# Nanobody variants against a DUF1844 domain-containing protein

The target is a DUF1844 domain-containing protein from Actinomycetes, and the sequence shown may be one domain of it. The binder is a nanobody. Residues are numbered sequentially along each chain as shown, not by an antibody scheme.

Target sequence: MAQEPHSTSATRDLMRLSAVEILGAHATDLMTAAAVKLGLFENTEEEQDLAEARILIEALAGLINAAAPQLGHHHAAPLRDGLSTLQKAFREAQEIPDPPGEGPGEGQSRRR

Starting nanobody: EVQLVESGGGLVQAGGSLRLSCVASGIAFEFIPMAWYRQPPGNERDWVATIRISKTEYADSVKGRFTVSRDNAKNTLYLQMNSLEPEDTATYYCWDDVRKIWGQGTLVTVSS

Computed backbone of the complex, before any changes:
Amino acid sequence: MAQEPHSTSATRDLMRLSAVEILGAHATDLMTAAAVKLGLFENTEEEQDLAEARILIEALAGLINAAAPQLGHHHAAPLRDGLSTLQKAFREAQEIPDPPGEGPGEGQSRRR
Amino acid sequence: EVQLVESGGGLVQAGGSLRLSCVASGIAFEFIPMAWYRQPPGNERDWVATIRISKTEYADSVKGRFTVSRDNAKNTLYLQMNSLEPEDTATYYCWDDVRKIWGQGTLVTVSS
């Protein structure tokens, strides 16, 4: 594949990034990946895989919970909003909903 | 059907400013890595800037003069272009890195 659009190699230069930058970059990658696995985009609708989405959302929630104190409110808020949107979309995609509090990333918030 | 529509281009004097907009149709806009590219007359399409969730990157030729941003509530990507130079003359395109689609482009002409 051609290098157009811009390569993601800059986001993988771990030797030059601060921990906060690394955590933020990974959180954004996990958000997009989870949205893909949820089939939220027209080109990914047939690729829906709720088992994969659950894993990604659970990991994303853990990352955000760990990183939020270091990121500060202004930087963490978009990530929390995105997580909430993904959790809602996950529940709406389930044929049989998880019990309350047992959806992906919900146990992380409650200190399982 | 998902589409991207750019606007805000026009004729501007060197040293001036323009703000481009790219309105995306479809859902889950907040999770999409988006980019701006430009195609000078008779040349290849060049990368300008990328935004992933809220993290931004810029081509060296536009750093400090251009700012990419997004308004997720309006499904809109922006490019604020300041200190414009004749070399910035191009058709500007937005790019959706999940759905792999281009907008129709908006022409920016910078006169000396």

Every structure, contact and ranking here was computed; none was measured in an assay.

## Valine at 53, isoleucine at 98

The first variant put valine in place of Ile53 in CDR2 and isoleucine in place of Val98 in CDR3. It was predicted to stabilize the complex, and both swaps were carried forward. Residue 53 kept its packing on the target's Thr28 and Met31. Residue 98 had packed on target Phe41, with its backbone hydrogen-bonded to Asn43; isoleucine kept both contacts and added Thr32. The extra methylene probably helped fill that greasy spot, though the whole pose also shifted and the swaps were not separated.

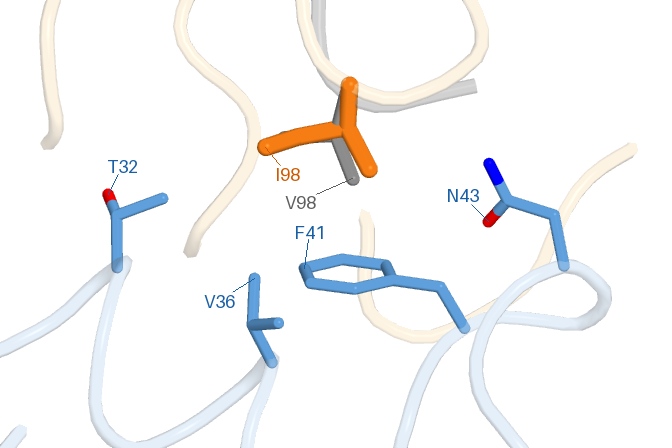
Isoleucine in place of Val98 (new side chain orange, old one gray) near target residues Thr32, Val36, Phe41 and Asn43 (blue). Only one of the repeated predictions is pictured each time, with dashes for its possible hydrogen bonds; only those that persist from model to model count as bonds in the text.

## Leucine at 30, methionine at 32

Next came leucine in place of Glu30 and methionine in place of Ile32, both in CDR1. The predicted effect was strongly negative, and the running best stayed as it was. In that design Glu30 only grazed target Thr85, while Ile32 packed on Phe41. The model could not place the variant reliably, so its new contacts are unknown. The old ones offer no clear reason for so large a drop, and either swap could be responsible.

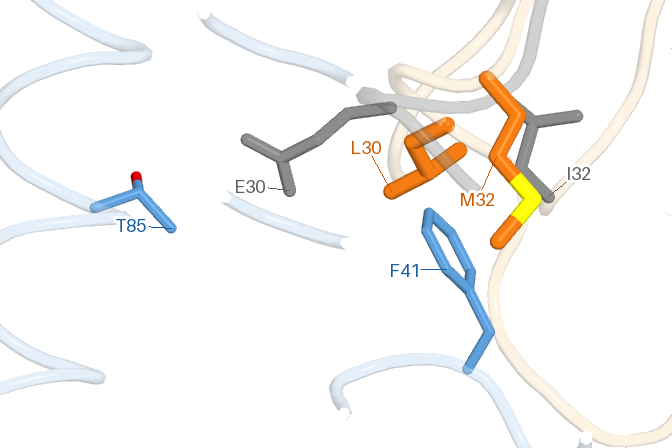
Leucine in place of Glu30 and methionine in place of Ile32, laid onto the earlier design's pose, with target residues Phe41 and Thr85.

## Tyrosine at 31, methionine at 98

This variant carried tyrosine in place of Phe31 in CDR1 and methionine in place of Ile98. It ranked far worse than the running best, so neither swap was kept. Phe31 had been buried among target residues Met31, Ala35, Leu40, Phe41, Gly82, Thr85 and Leu86, with its backbone hydrogen-bonded to Thr32. No trustworthy pose emerged for the variant. Tyrosine adds a polar hydroxyl to a ring surrounded mostly by nonpolar groups, a likely cost, but the change at 98 may have contributed.

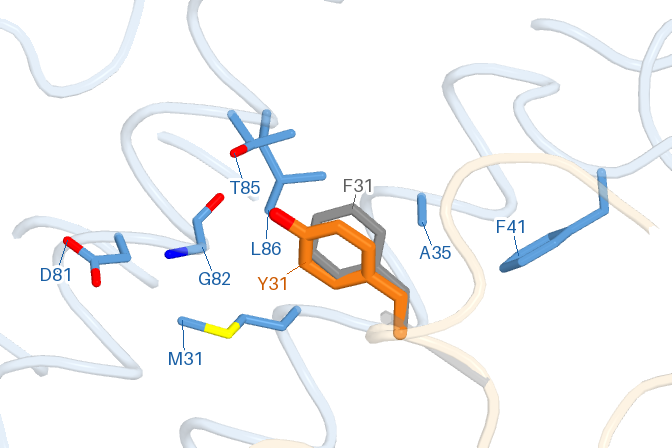
Tyrosine in place of Phe31, laid onto the earlier design's pose, with target residues Met31, Ala35, Phe41, Asp81, Gly82, Thr85 and Leu86.

## Methionine at 32, tyrosine at 52

Here methionine again replaced Ile32, now alongside tyrosine in place of Arg52 in CDR2. The variant was predicted to destabilize the complex severely, and the running best was unchanged. Arg52 had formed a salt bridge with target Asp29, despite sitting near the like-charged Arg12. Tyrosine has no positive charge with which to replace that bridge, which may explain part of the loss. The model settled on no dependable pose, and the shares of the two swaps remain unknown.

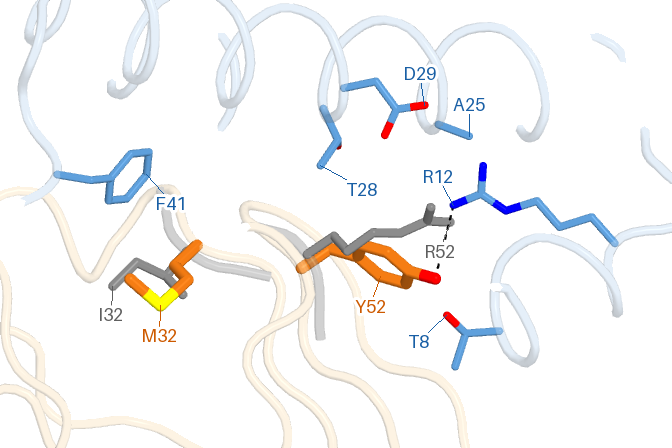
Tyrosine in place of Arg52 and methionine in place of Ile32, with target residues Thr8, Arg12, Ala25, Thr28, Asp29 and Phe41.

## Leucine at 33, valine at 98

Leucine in place of Pro33 in CDR1 was paired with valine in place of Ile98. This variant also ranked far worse and was set aside. Pro33 had packed on target Thr32, a neighbor it shared with Ile98. Valine at 98 had already appeared in the starting nanobody, there with Ile53, so it was not unworkable in itself. That draws suspicion toward the loss of the rigid proline, but without a reliable pose or a single-swap variant it remains only suspicion.

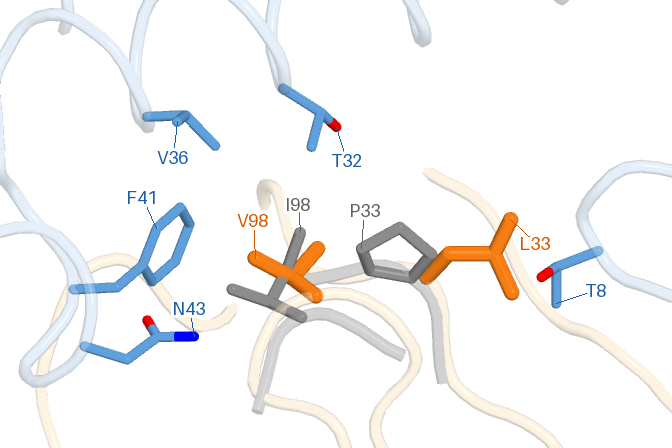
Valine in place of Ile98 and leucine in place of Pro33, with target residues Thr8, Thr32, Val36, Phe41 and Asn43.

## Serine at 30, histidine at 31

Two neighboring CDR1 residues changed together: serine in place of Glu30 and histidine in place of Phe31. The predicted effect was strongly negative, and neither swap was carried forward. Glu30 had little contact to lose, whereas Phe31 filled the largely nonpolar pocket described above. Histidine is smaller and more polar than phenylalanine, so it probably suited that pocket poorly. The modelled placement was too uncertain to show what histidine touched, and serine's share cannot be separated.

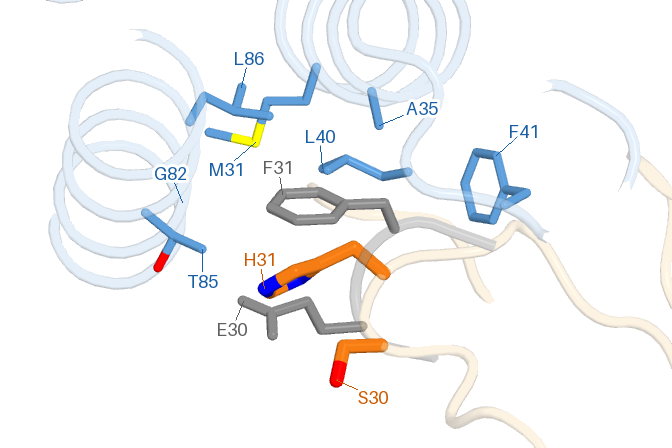
Histidine in place of Phe31 and serine in place of Glu30, laid onto the earlier design's pose, with target residues Met31, Ala35, Leu40, Phe41, Gly82, Thr85 and Leu86.

## Isoleucine at 30, valine at 98

Isoleucine in place of Glu30 joined valine in place of Ile98. The variant ranked far worse, leaving the running best intact. Valine at 98 would be expected to give up some of isoleucine's bulk against target Thr32 and Phe41, a modest change on paper. At position 30, a charged side chain that only brushed Thr85 became a greasy one. Neither fact accounts for the size of the predicted loss, and no confident structure was available to examine.

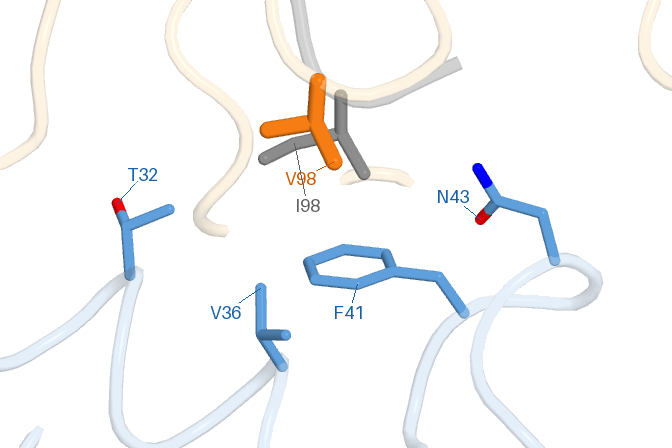
Valine in place of Ile98, laid onto the earlier design's pose, with target residues Thr32, Val36, Phe41 and Asn43.

## Isoleucine at 26, leucine at 98

This variant had isoleucine in place of Gly26 in CDR1 and leucine in place of Ile98. It was predicted to destabilize the complex by a wide margin, and both swaps were dropped. Gly26 had made only slight contact with target Glu42. Isoleucine introduces a bulky side chain where there had been none, which could plausibly disturb the loop. Leucine matches isoleucine in size but branches differently. With the pose unresolved, the fault could lie at either position.

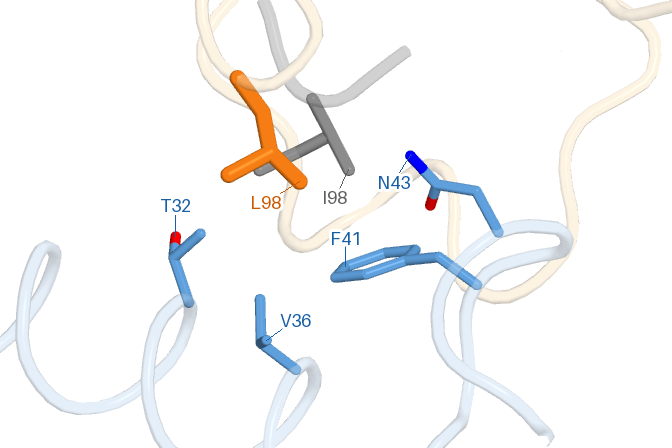
Leucine in place of Ile98, with target residues Thr32, Val36, Phe41 and Asn43.

## Tyrosine at 55, glutamine at 99

Tyrosine in place of Lys55 in CDR2 came with glutamine in place of Arg99 in CDR3. The variant ranked far better, and both swaps entered the running best. Lys55 had touched target Glu21, Ala25 and Thr28 only lightly; tyrosine made similarly light contact with Ala25 and Thr28. Arg99 gave up its salt bridge with Glu42, while Gln99 packed on Asn43 and hydrogen-bonded to it. An uncharged amide suits polar Asn43, but these contacts do not fully explain so large a predicted gain.

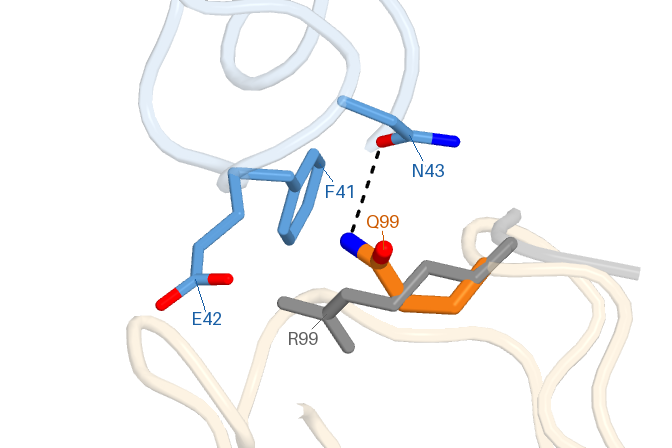
Glutamine in place of Arg99, with target residues Phe41, Glu42 and Asn43.

## Isoleucine at 53, glycine at 54

In CDR2, isoleucine replaced Val53 and glycine replaced Ser54. The predicted effect was strongly negative, so Val53 and Ser54 stayed. Isoleucine packed on target Met31 and Pro78, and its backbone formed a hydrogen bond to Thr28. Ser54 had packed on Pro78, but glycine merely grazed His75. The starting nanobody also had Ile53, so the missing serine side chain is a plausible contributor. The paired swaps leave that unproven.

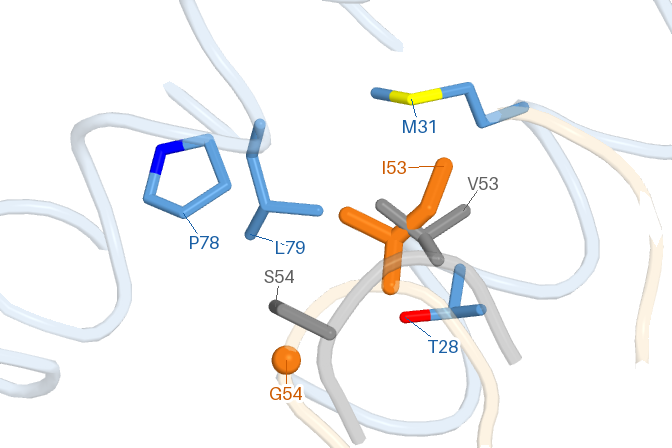
Isoleucine in place of Val53 and glycine in place of Ser54, with target residues Thr28, Met31, Pro78 and Leu79.

## Phenylalanine at 55, threonine at 97

Phenylalanine took the place of Tyr55, and threonine the place of Asp97 in CDR3. This variant ranked better and became the running best with both swaps. Where Tyr55 had touched the target lightly, Phe55 packed on Gly24, Thr28, Leu71 and His75. Losing the hydroxyl probably suited this mostly nonpolar surface. Val53 moved from Met31 to Pro78 and Leu79, and Arg52 gained packing on Thr28, while Gln99 lost its contacts with Asn43. Residue 97 had no steady target contact before or after, so its role is unclear.

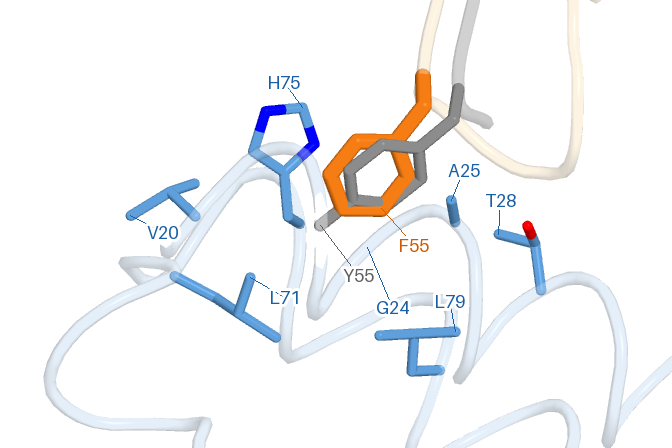
Phenylalanine in place of Tyr55, with target residues Val20, Gly24, Ala25, Thr28, Leu71, His75 and Leu79.

## Arginine at 32, isoleucine at 95

Arginine in place of Ile32 was combined with isoleucine in place of Trp95 in CDR3. The variant ranked worse, and the running best held. Arg32 still packed on target Phe41 and gained a salt bridge with Glu42. At 95, however, tryptophan's packing on Pro5 disappeared, and isoleucine found no steady contact. Losing that broad aromatic surface may have outweighed the new bridge. Ile98 also lost its backbone hydrogen bond to Asn43, while the backbone of Ile27 gained one to Glu42.

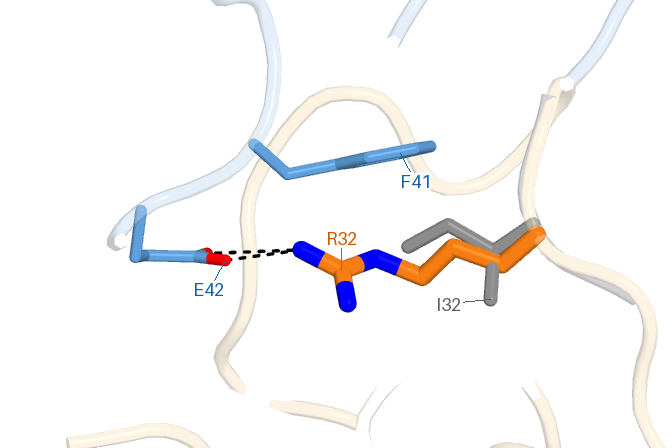
Arginine in place of Ile32, with target residues Phe41 and Glu42.

## Proline at 28, tryptophan at 54

Proline in place of Ala28 in CDR1 was tested with tryptophan in place of Ser54. The pair was predicted to destabilize the complex strongly, and neither swap was kept. Pro28 held Phe41 and added Leu40. Trp54 packed on Gly24, Leu71, His75 and Leu79, replacing serine's hydrogen bond to His75. Yet Phe55 lost Gly24, and Phe31 lost both Leu40 and Phe41. Tryptophan's bulk may have crowded its neighbors, so its added contacts did not amount to a better predicted fit.

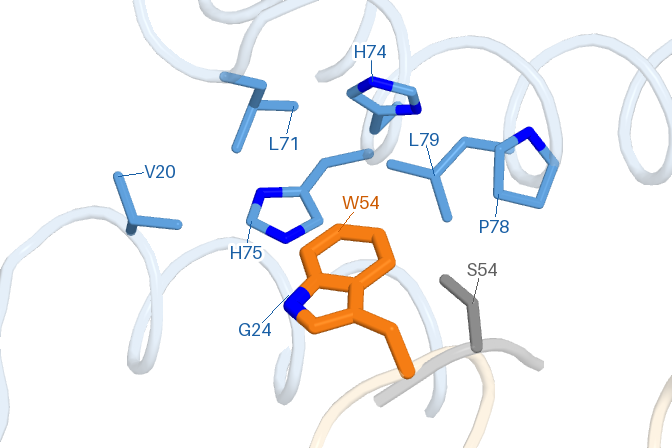
Tryptophan in place of Ser54, with target residues Val20, Gly24, Leu71, His74, His75, Pro78 and Leu79.

## Tyrosine at 55, glutamate at 97

Tyrosine returned in place of Phe55, and glutamate replaced Thr97. The variant ranked far worse, so Phe55 and Thr97 stayed. Tyr55 only skimmed target Glu21, Ala25 and Thr28, without phenylalanine's packing on Gly24, Leu71 and His75. The more polar ring was probably a poorer match there. Val53 returned to Met31, giving up Pro78 and Leu79, and Gln99 regained its hydrogen bond to Asn43. Glu97 touched nothing steadily, so any effect of its charge is not visible in the contacts.

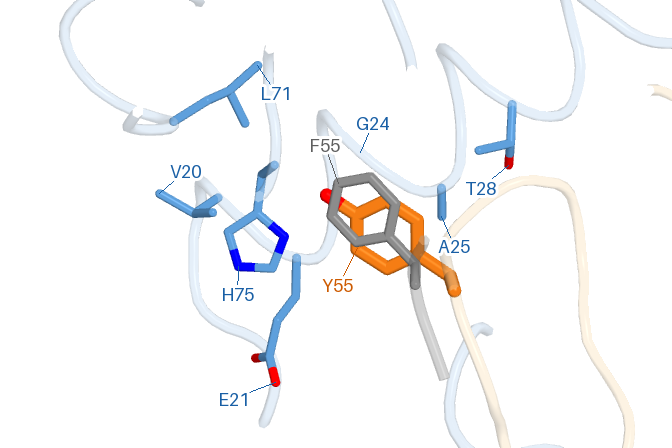
Tyrosine in place of Phe55, with target residues Val20, Glu21, Gly24, Ala25, Thr28, Leu71 and His75.

## Tryptophan at 54, tyrosine at 55

Adjacent CDR2 residues changed here: tryptophan in place of Ser54 and tyrosine in place of Phe55. The predicted effect was strongly negative, and the running best was retained. Trp54 packed on target Val20 and Gly24, and its side chain hydrogen-bonded to the backbone of Gly24. Tyr55 packed on Arg12 and Ala25 and hydrogen-bonded to Arg12. These new polar contacts did not offset the rest, perhaps because Phe31 again lost Leu40 and Phe41 and Val53 lost Pro78.

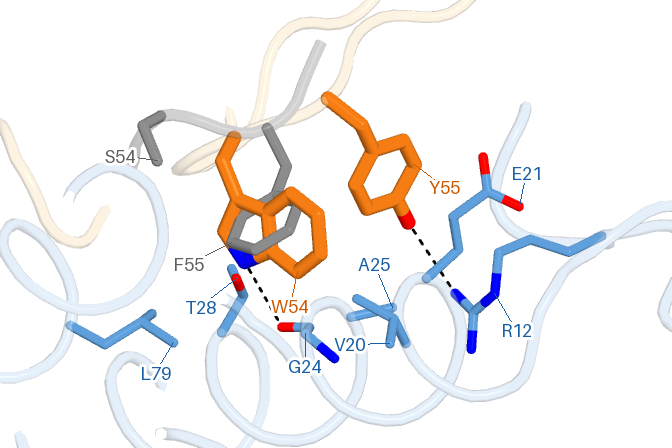
Tryptophan in place of Ser54 and tyrosine in place of Phe55, with target residues Arg12, Val20, Glu21, Gly24, Ala25, Thr28 and Leu79.

## Proline at 28, tyrosine at 55

Proline in place of Ala28 was paired with tyrosine in place of Phe55. This variant ranked far worse, and neither swap was adopted. Pro28 again packed on target Leu40 and Phe41, while Tyr55 packed on Gly24 and Ala25 but not on Leu71 or His75. The pose shifted: Phe31 lost Phe41, Ser54 lost its hydrogen bond to His75, and Val2 lost Glu42. The loss of nonpolar packing fits the predicted decline, though the two swaps cannot be separated.

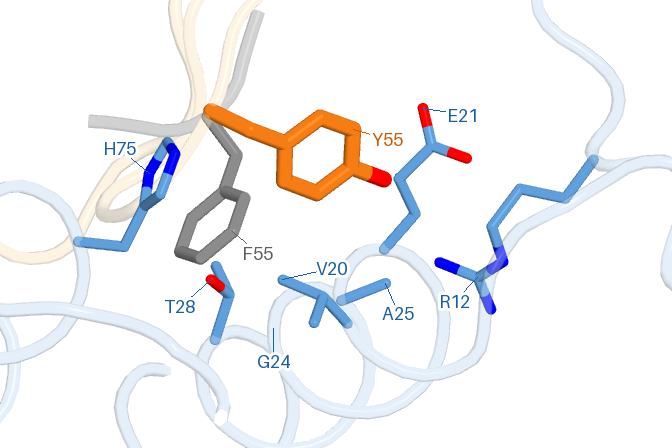
Tyrosine in place of Phe55, with target residues Arg12, Val20, Glu21, Gly24, Ala25, Thr28 and His75.

## The overall best design

The overall best was the variant that introduced Phe55 and Thr97, which also carried Val53, Ile98 and Gln99 from earlier steps. It ranked far better than the starting nanobody, with a confidently predicted interface.

Final nanobody: EVQLVESGGGLVQAGGSLRLSCVASGIAFEFIPMAWYRQPPGNERDWVATIRVSFTEYADSVKGRFTVSRDNAKNTLYLQMNSLEPEDTATYYCWDTIQKIWGQGTLVTVSS

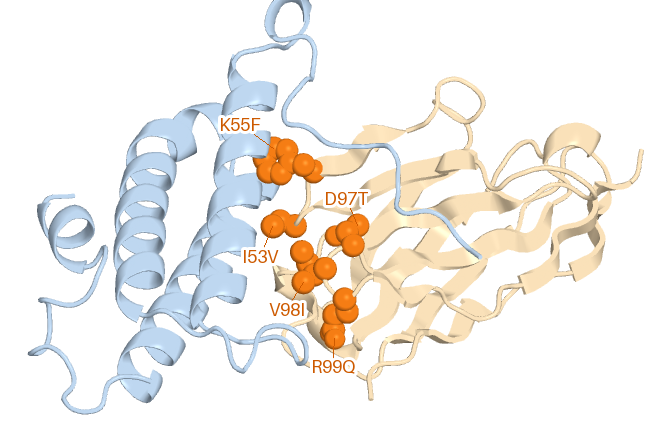
The whole final complex, with the target pale blue, the nanobody pale orange, and the side chains that differ from the start shown as orange spheres.

## What this target wants from a binder

The predictions favor a nonpolar aromatic anchor at binder position 31. Phe31 fills the pocket formed by target Met31, Ala35, Leu40, Phe41, Gly82, Thr85 and Leu86; tyrosine and histidine both ranked far worse, each with a partner swap. Position 55 also favors phenylalanine, against Gly24, Thr28, Leu71 and His75. Tyrosine accompanied a gain when it replaced lysine, but lost whenever it replaced phenylalanine, always in company.

Around these anchors, the predictions favor Arg52 facing Asp29, small Val53 and Ser54 beside the 75–79 stretch, Trp95 on Pro5, and Ile98 against Thr32 and Phe41. Gln99 came in with a large predicted gain, although its contacts with Asn43 did not persist in the final design. Thr97 has no contact that explains its place.

The predictions advise against adding polarity at 31 or 55, removing the charge at 52, or putting glycine or tryptophan at 54. They also urge caution in CDR1: every variant with a change at Gly26, Ala28, Glu30, Ile32 or Pro33 ranked worse, even where contacts were gained. Because swaps came in pairs, these are leanings rather than rules, and testing them singly would show which ones matter.